# A nanobody against a nuclear transport factor 2 family protein

How does a binder cover greasy side chains when charged and polar groups lie right beside them? This site, on a nuclear transport factor 2 family protein from Kineosporia, mixes leucines, valines and aromatic rings with arginine, aspartate and glutamine across helices, strands and a loop. Burying the nonpolar groups usually pays, while burying the polar ones costs energy unless they find partners.

The target sequence: MMSSVLEDLVQASTVSPVAMREVLARYLADEIEVRHQPADPTDGVYPAKTLLEALAQREELFTTLMPDYAETSRVSGDGDEITVELNLTGTLPDGTAIDVRGTDVVLVREGRIVRLTGSFDAEQMRPLVQALQG

The starting nanobody: DVQLVESGGGSVQAGGSLRLSCAASGRTSNAFGLAWFRQAPGKEREFVVAISFLSFMISYADSVKGRFTISVDNAKDTVYLQMNSLKPEDTAVYYCAADEDGTASVDELEYWGLGTQVTVSS

Backbone model:
């Protein structure tokens, strides 16, 4: 039985962020378009390996900063356009609670992921970004 | 609110290496990304590299890909630009700049350092 990108993402979302990245590794096209909303200077086309390394680095940084860091997701959509709703939680060293909502839209063509468009609520994200910078 | 201080510039011969630093001082609390630009005498300021602190994606200008590497030291509030295989064409004042609001294109970065000179001789 062959699985689809959507089916595998739905299953992985019930397991872990590592499982989600493993699905991405299976299905990413060799080059992938990464967009942000709002757009930023790093929007562009990247080798799949570059994206996977960036996501792993982000998780490591957040986990180092917040030992209780957790990322949960809910996946919906159809075979061509998949929405991944994200919730990032944790406690900063100063006791501030982090509860950030985000959305990634995953565009699929010919069974491969060709574009990710991500957004996080900027106000919810700000305390986390500030803490990472010092 | 945000103060950026570049350092690490200097003179090297072609083929050499330098590492630039961009240190944030004061309050850096709103930056969602950081970029390096450069400006040679008589030329317009040109994009070199940017990093997003939201996604950790990095975008390099074509002229520096494979030779320059940006990295972040979160323990020290410092972003580094490792410049290898330097060419005379890389001679410029290098500036770091930061996006406070998370809404800015490259053209709308709010905070800029004073710059550090890089000179590459033949």
């Amino acid at each position: 039985m062959m699985s689809s990108v959507l089916e595998d993402l739905v299953q992985a979302s019930t397991v872990s962020p590592v499982a989600m990245r493993e699905v991405l590794a299976r299905y990413l096209a060799d080059e992938i378009e990464v967009r942000h909303q709002p757009a930023d200077p790093t929007d562009g086309v990247y080798p799949a390996k570059t994206l996977l390394e960036a996501l792993a680095q982000r998780e490591e940084l957040f986990t180092t900063l917040m030992p209780d860091y957790a990322e949960t997701s809910r996946v919906s959509g159809d075979g061509d356009e998949i929405t991944v709703e994200l919730n990032l939680t944790g406690t900063l060293p100063d006791g501030t609670a982090i509860d950030v909502r985000g959305t990634d839209v995953v565009l699929v063509r010919e069974g491969r992921i060709v574009r990710l468009t991500g957004s996080f609520d900027a106000e919810q994200m700000r305390p986390l970004v500030q803490a990472l910078q010092g | 609110d945000v103060q950026l201080v570049e350092s690490g510039g200097g003179s090297v011969q072609a083929g050499g290496s330098l590492r630039l630093s961009c240190a944030a001082s004061g309050r850096t609390s709103n930056a969602f990304g950081l970029a390096w630009f450069r400006q040679a005498p008589g030329k317009e300021r040109e994009f070199v590299v940017a990093i997003s602190f939201l996604s950790f994606m990095i975008s390099y200008a074509d002229s520096v890909k494979g030779r320059f590497t940006i990295s972040v030291d979160n323990a020290k509030d410092t972003v580094y630009l490792q410049m290898n295989s330097l060419k005379p064409e890389d001679t410029a004042v290098y500036y770091c700049a930061a996006d406070e609001d998370g809404t800015a294109s490259v053209d709308e970065l709010e905070y800029w350092g004073l710059g550090t000179q890089v000179t590459v001789s033949s």

Every structure and every effect on binding described here is computed, not measured. Residues are numbered sequentially along each chain, without an antibody numbering scheme. Each variant is built on, and compared with, the current lead, which at first is the starting nanobody.

## CDR2 and the neighbouring CDR1

The binder's Leu54, in CDR2, rests against target Met125, and its backbone hydrogen-bonds to target Arg58. What does L54F do?

Prediction: The substitution ranks about the same and is not kept. Phe54 only grazes those residues, while binder Ser59 picks up target Tyr46 and framework Asp77 gains a backbone hydrogen bond with target Gln133. Losses and gains may cancel.

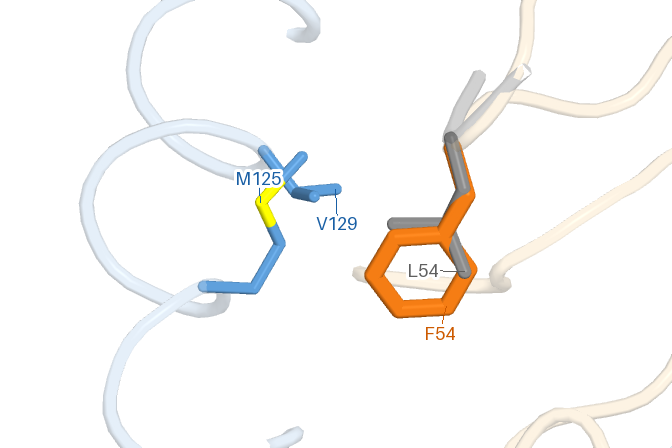
L54F near target Met125 and Val129, with the old side chain in gray, the new in orange and target residues in blue. The close-ups each come from a single predicted structure, whose polar contacts are dashed; the text counts only contacts that most of the models share.

Further along CDR2, Phe56 lies against the target's Arg58 and Leu61, and Met57 against its Val34, Tyr46 and Leu51. How does F56Y/M57H fare?

Prediction: It is a far poorer predicted binder, with no reliable placement on the target. Both substitutions bring polar atoms to a largely nonpolar surface, where shedding water is probably costly. Either could be responsible.

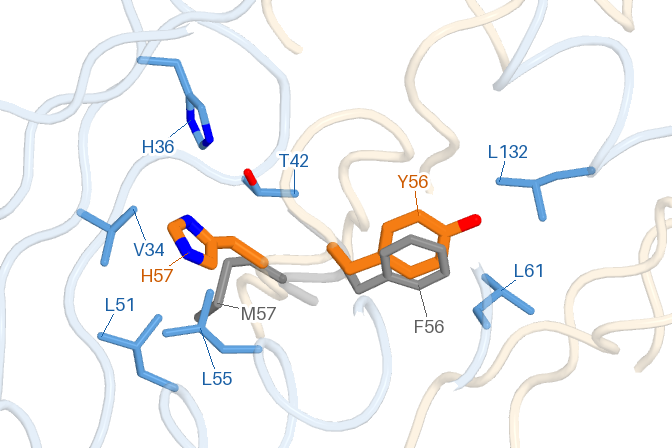
F56Y/M57H among target Val34, His36, Leu51, Leu55 and Leu61.

In CDR1, Asn30 has no lasting contact with the target, and Ala31 just brushes target Val129. What about N30S/A31I?

Prediction: The pair is predicted to be neutral, and the current lead stays. Neither new side chain settles on the target. Elsewhere, binder Ser59 meets target Tyr46, and framework Asn74 meets target Leu132 and forms a backbone hydrogen bond with target Gly134, without evident benefit.

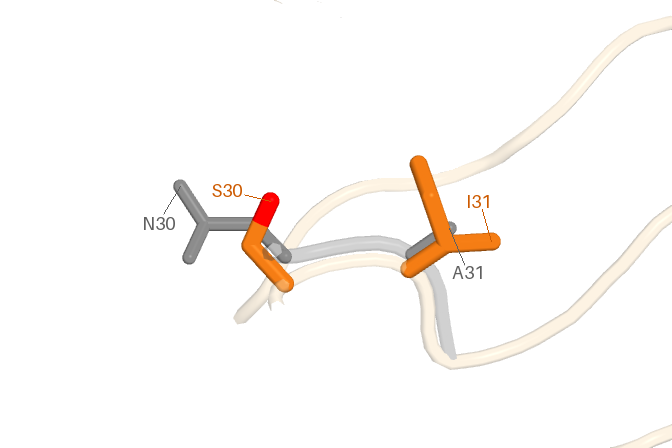
N30S/A31I with the old binder laid onto the new pose and no target residue close enough to draw.

At the start of CDR2, Ala50 sits against Pro41 of the target's loop, and Ile51 lightly touches target Thr42. What follows from A50D/I51L?

Prediction: Predicted affinity decreases sharply, and the binding position becomes uncertain. A carboxylate pressed against proline, near the target's acidic Asp40, is a plausible cause, although the change at 51 may contribute.

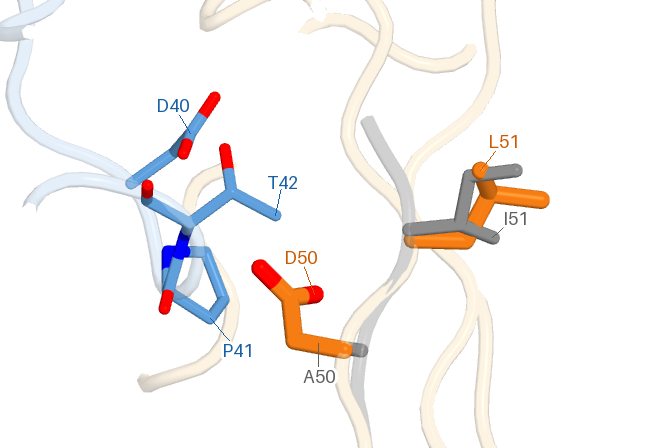
A50D/I51L laid onto the earlier design's pose, beside target Asp40, Pro41 and Thr42.

## CDR3 and CDR1 along the C-terminal helix

Glu100, in CDR3, hydrogen-bonds to target Arg126 through its backbone. How does the complex respond to E100F?

Prediction: The substitution is predicted to be harmless but brings no gain, and is set aside. Phe100 makes no stable contact, so the lost hydrogen bond seems to matter little.

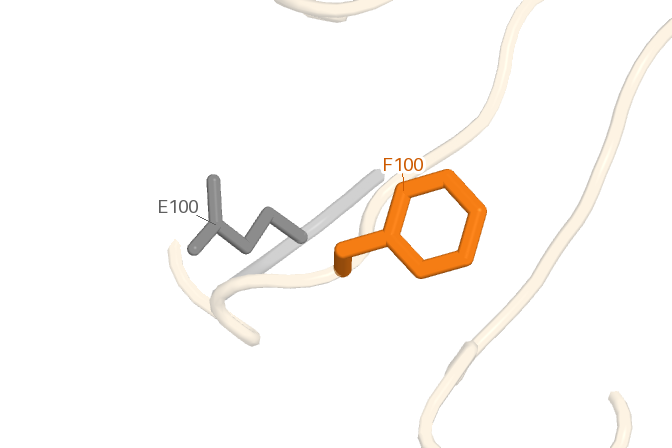
E100F with the old binder laid onto the new pose and no target residue within drawing range.

Return to the binder's Ala31 and its faint contact with target Val129. What does A31I do alone?

Prediction: The ranking hardly moves, and alanine stays. Ile31 skims target Val129 and Gln133, apparently burying too little surface to count.

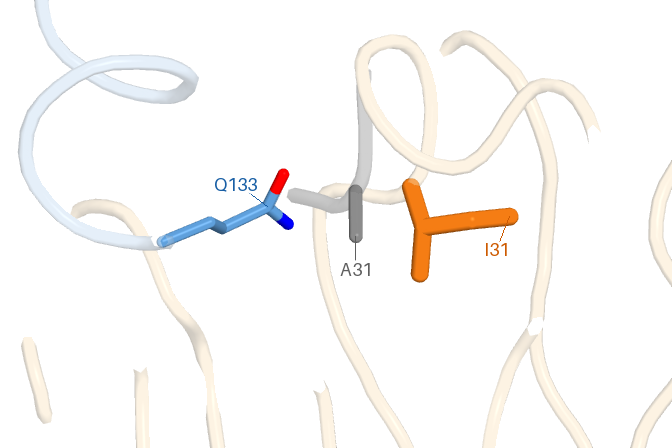
A31I beside target Gln133.

Now take A31I/E100L, which replaces both that alanine and the glutamate whose backbone bonds to target Arg126. Where does it rank?

Prediction: It comes out about level with the current lead and is not adopted. The backbone of Ile31 hydrogen-bonds to target Gln133, while Leu100 finds no regular partner. Like phenylalanine before it, a greasy residue at 100 appears to have nothing to cover.

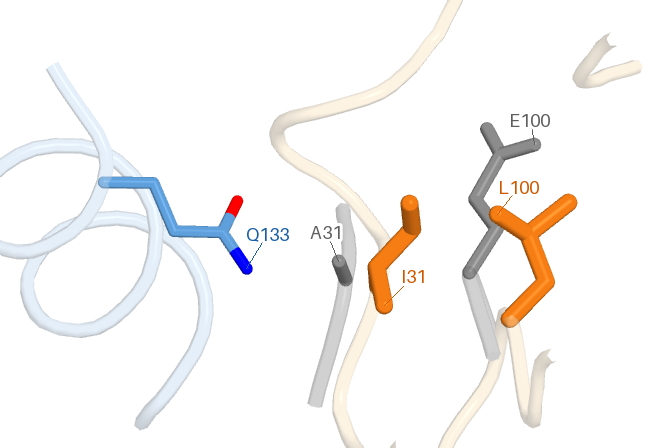
A31I/E100L with target Gln133.

## CDR2 and CDR1 between the target's loop and helices

The binder's Ser52 lies against Thr42 in the target's loop. What happens with S52Y?

Prediction: The substitution is predicted to be severely deleterious, and no dependable pose emerges. The likely reason is size: a phenol ring needs much more room than serine occupies against this loop.

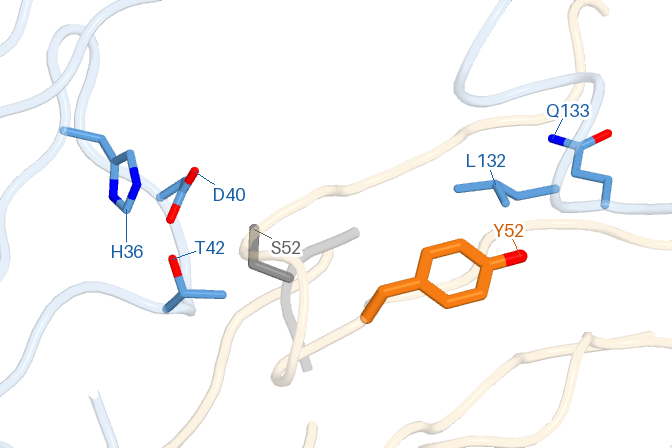
S52Y amid target His36, Asp40, Thr42, Leu132 and Gln133.

Consider Ala31 again, at the edge of target Val129. What does an aromatic ring, A31F, do there?

Prediction: Predicted affinity is essentially unchanged, so the ring is not retained. Phe31 hydrogen-bonds to target Gln133 through its backbone, and binder Asn30 now touches target Gln130. A backbone bond needs no ring, which may be why the extra bulk earns nothing.

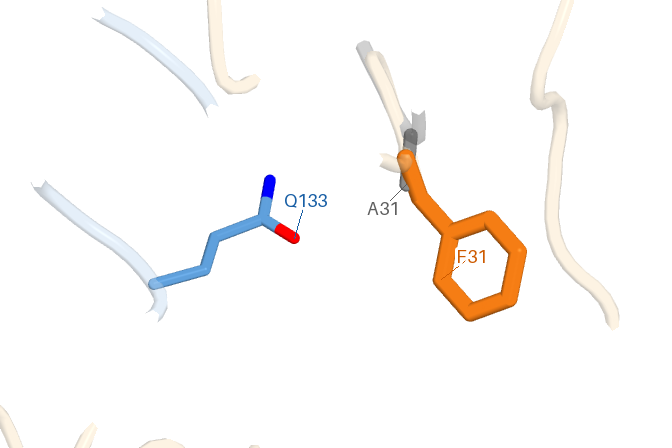
A31F next to target Gln133.

Its neighbour in CDR1, Phe32, has no persistent target contact in the current lead. What is the effect of F32Y?

Prediction: This variant is neither a better nor a poorer predicted binder, and phenylalanine remains. Tyr32 also stays unengaged, its hydroxyl evidently finding no partner on the target.

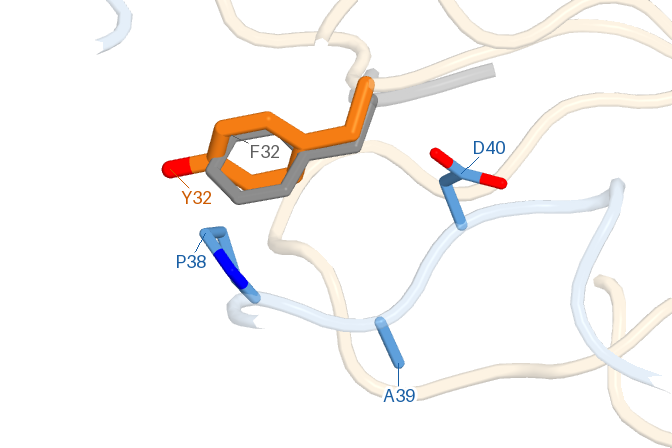
F32Y with the old binder laid onto the new pose, near target Pro38, Ala39 and Asp40.

In CDR2, Ser55 both nestles against target His36 and hydrogen-bonds to it, while Leu54 contacts target Met125 and Arg58. What do we expect of L54F/S55Q?

Prediction: The pair ranks far worse and cannot be placed with confidence. Since L54F alone is neutral, suspicion falls on Gln55, or on the combination. Glutamine can hydrogen-bond, but is probably too long to do so where serine fits.

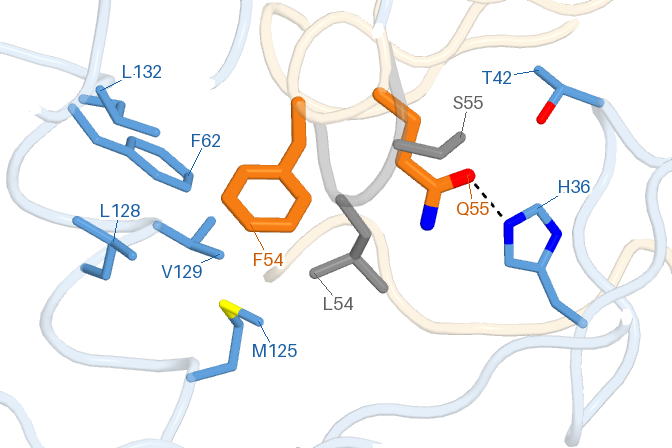
L54F/S55Q with target His36, Thr42, Phe62 and Met125 among the surrounding residues.

Ile58, in CDR2, makes only glancing contact with target Thr42 and Tyr46, as Ala31 does with target Val129. How does A31I/I58T compare?

Prediction: The combination is predicted to be neutral and is not carried forward. Thr58 keeps the same light contacts, suggesting a tolerant position, and Ile31 has no consistent partner. Binder Ser59 and Asn74 gain the same contacts as in N30S/A31I, again without changing the ranking.

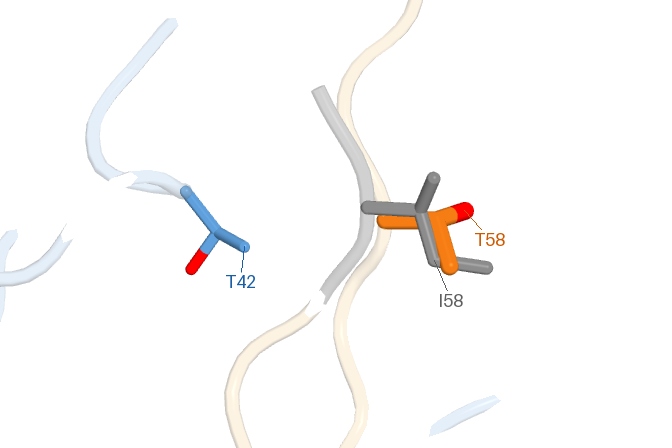
The I58T substitution beside target Thr42.

Take the two CDR2 serines together, Ser52 on target Thr42 and Ser55 bonded to target His36. What comes of S52A/S55G?

Prediction: It is predicted to be very harmful, leaving the pose unresolved. Both hydroxyls disappear, including the likely partner of His36, and glycine may loosen the loop. The blame cannot be divided, but smallness alone seems insufficient for this pair.

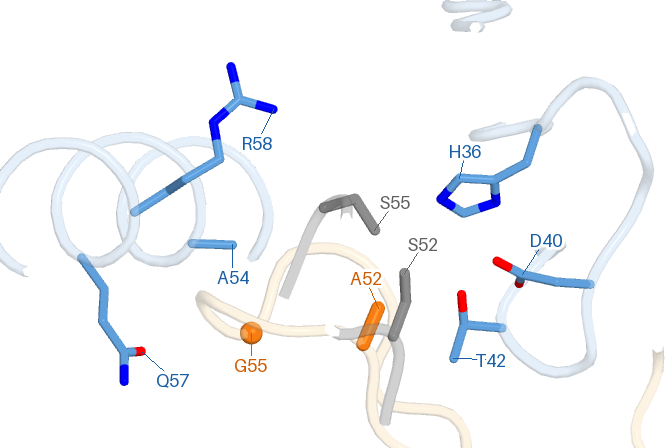
S52A/S55G laid onto the earlier design's pose, near target His36, Asp40, Thr42 and Arg58.

Asn30, in CDR1, holds nothing on the target for long. What does N30L change?

Prediction: The variant ranks much as the current lead does, and asparagine stays. The nanobody shifts on the target, and the backbone of Leu30 hydrogen-bonds to target Gln133. The greasy side chain itself seems to add little.

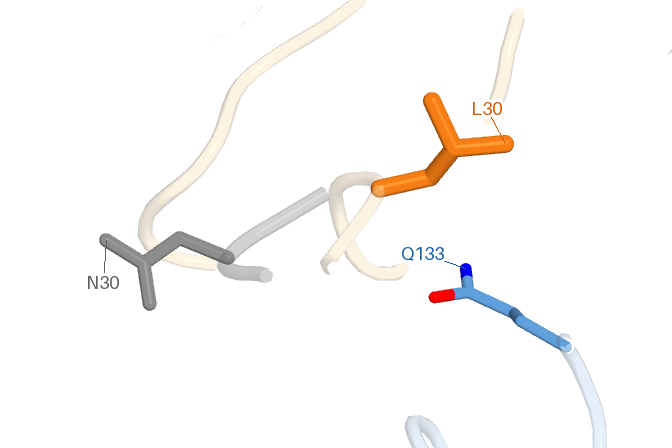
N30L near target Gln133, with the old binder laid onto the new pose.

The ring of Phe53, in CDR2, leans on target Gln133. How does F53H do?

Prediction: It is a poorer predicted binder, and its pose is uncertain. Histidine is smaller and more polar, so it may cover this stretch of helix less well or give CDR2 less support.

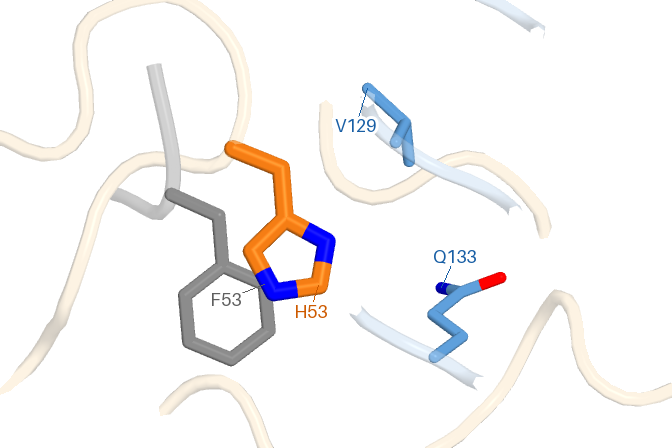
F53H beside target Val129 and Gln133.

Go back to the binder's Ser52, against target Thr42. What is the result of S52W?

Prediction: Predicted affinity decreases steeply, with no trustworthy model of the complex. Tryptophan behaves as tyrosine does, supporting the inference that this spot has no room for a large ring.

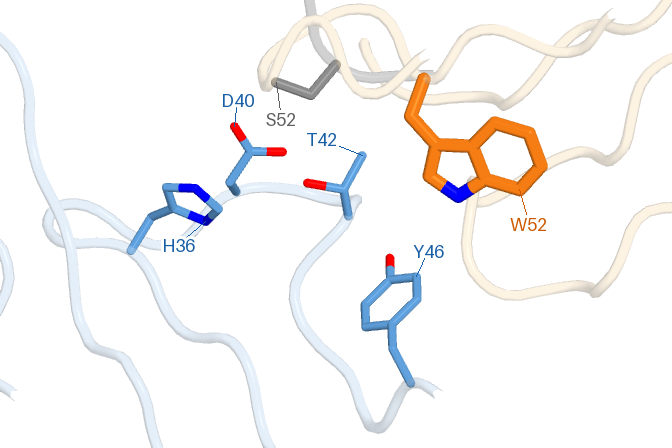
S52W among target His36, Asp40, Thr42 and Tyr46.

Neither Asn30 nor Gly33, both in CDR1, maintains a contact with the target. What does N30D/G33A bring?

Prediction: The pair is predicted to be beneficial and becomes the current lead. Asp30 forms a salt bridge with target Arg126, and Ala33 rests on target Pro41. Aspartate supplies a charge that asparagine, serine and leucine lack, while alanine adds a little nonpolar surface and may steady the loop. Neither is tested alone, so the credit cannot be assigned.

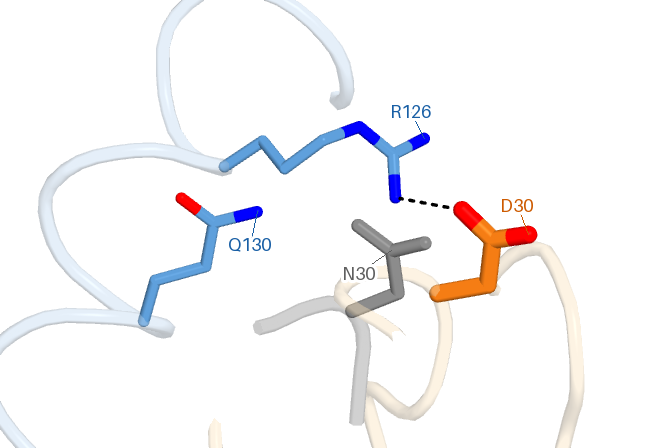
The N30D substitution with target Arg126 and Gln130.

In this current lead, Leu54 of CDR2 lies against target Met125. What does L54K do?

Prediction: The variant ranks far better and takes over as the current lead. Lys54 lies along target Asp40 and forms a salt bridge with it. Binder Ser29 also gains a hydrogen bond to target Gln133, which binder Asp77 touches too. Lysine's long, flexible chain probably delivers a countercharge that neither leucine nor phenylalanine can offer.

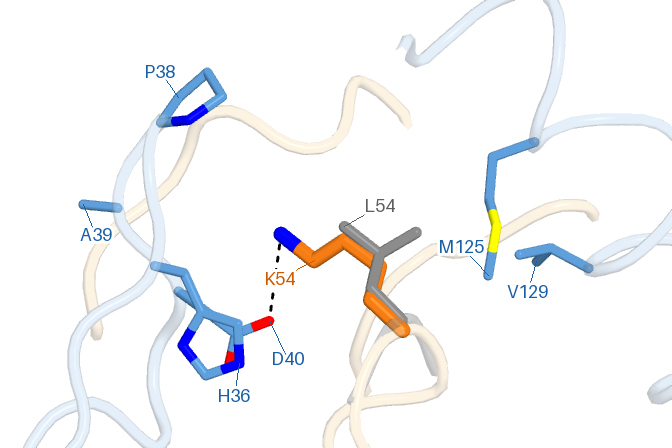
L54K with target His36, Pro38, Ala39, Asp40, Met125 and Val129.

## The whole interface

The best design overall carries N30D/G33A/L54K. It is a far better predicted binder than the starting nanobody, and its interface is modelled with confidence.

The final sequence: DVQLVESGGGSVQAGGSLRLSCAASGRTSDAFALAWFRQAPGKEREFVVAISFKSFMISYADSVKGRFTISVDNAKDTVYLQMNSLKPEDTAVYYCAADEDGTASVDELEYWGLGTQVTVSS

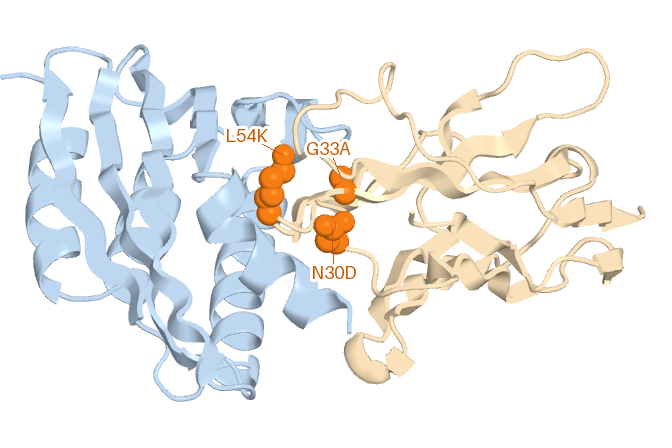
The final complex, with the target in pale blue, the binder in pale orange and the side chains that differ from the start as orange spheres.

So what does this target want? The predictions favor a nonpolar CDR2 patch accompanied by well-placed charges. Binder Phe56 covers target Arg58, Leu61, Phe62 and Leu132, Met57 covers target Val34, Tyr46 and Leu51, and Phe53 leans on target Gln133. Lys54 pairs with target Asp40, the clearest gain from a single substitution, and Asp30 pairs with target Arg126.

Against the target's loop and adjacent strand, they favor small side chains: alanines at binder positions 33 and 50 on Pro41, and serines at 52 and 55, which hydrogen-bond to Asp40 and His36 in the final model. Binder Phe32, though unengaged at first, ends up against target Ala122, Met125, Arg126 and Val129.

The predictions argue against large rings at binder position 52 and histidine at 53. From paired substitutions, and so less certainly, they also disfavor acid at 50, glutamine at 55, removing both serine hydroxyls, and more polar residues at 56 and 57. Greasy side chains at 30, 31 or 100 are tolerated, but bring no predicted gain.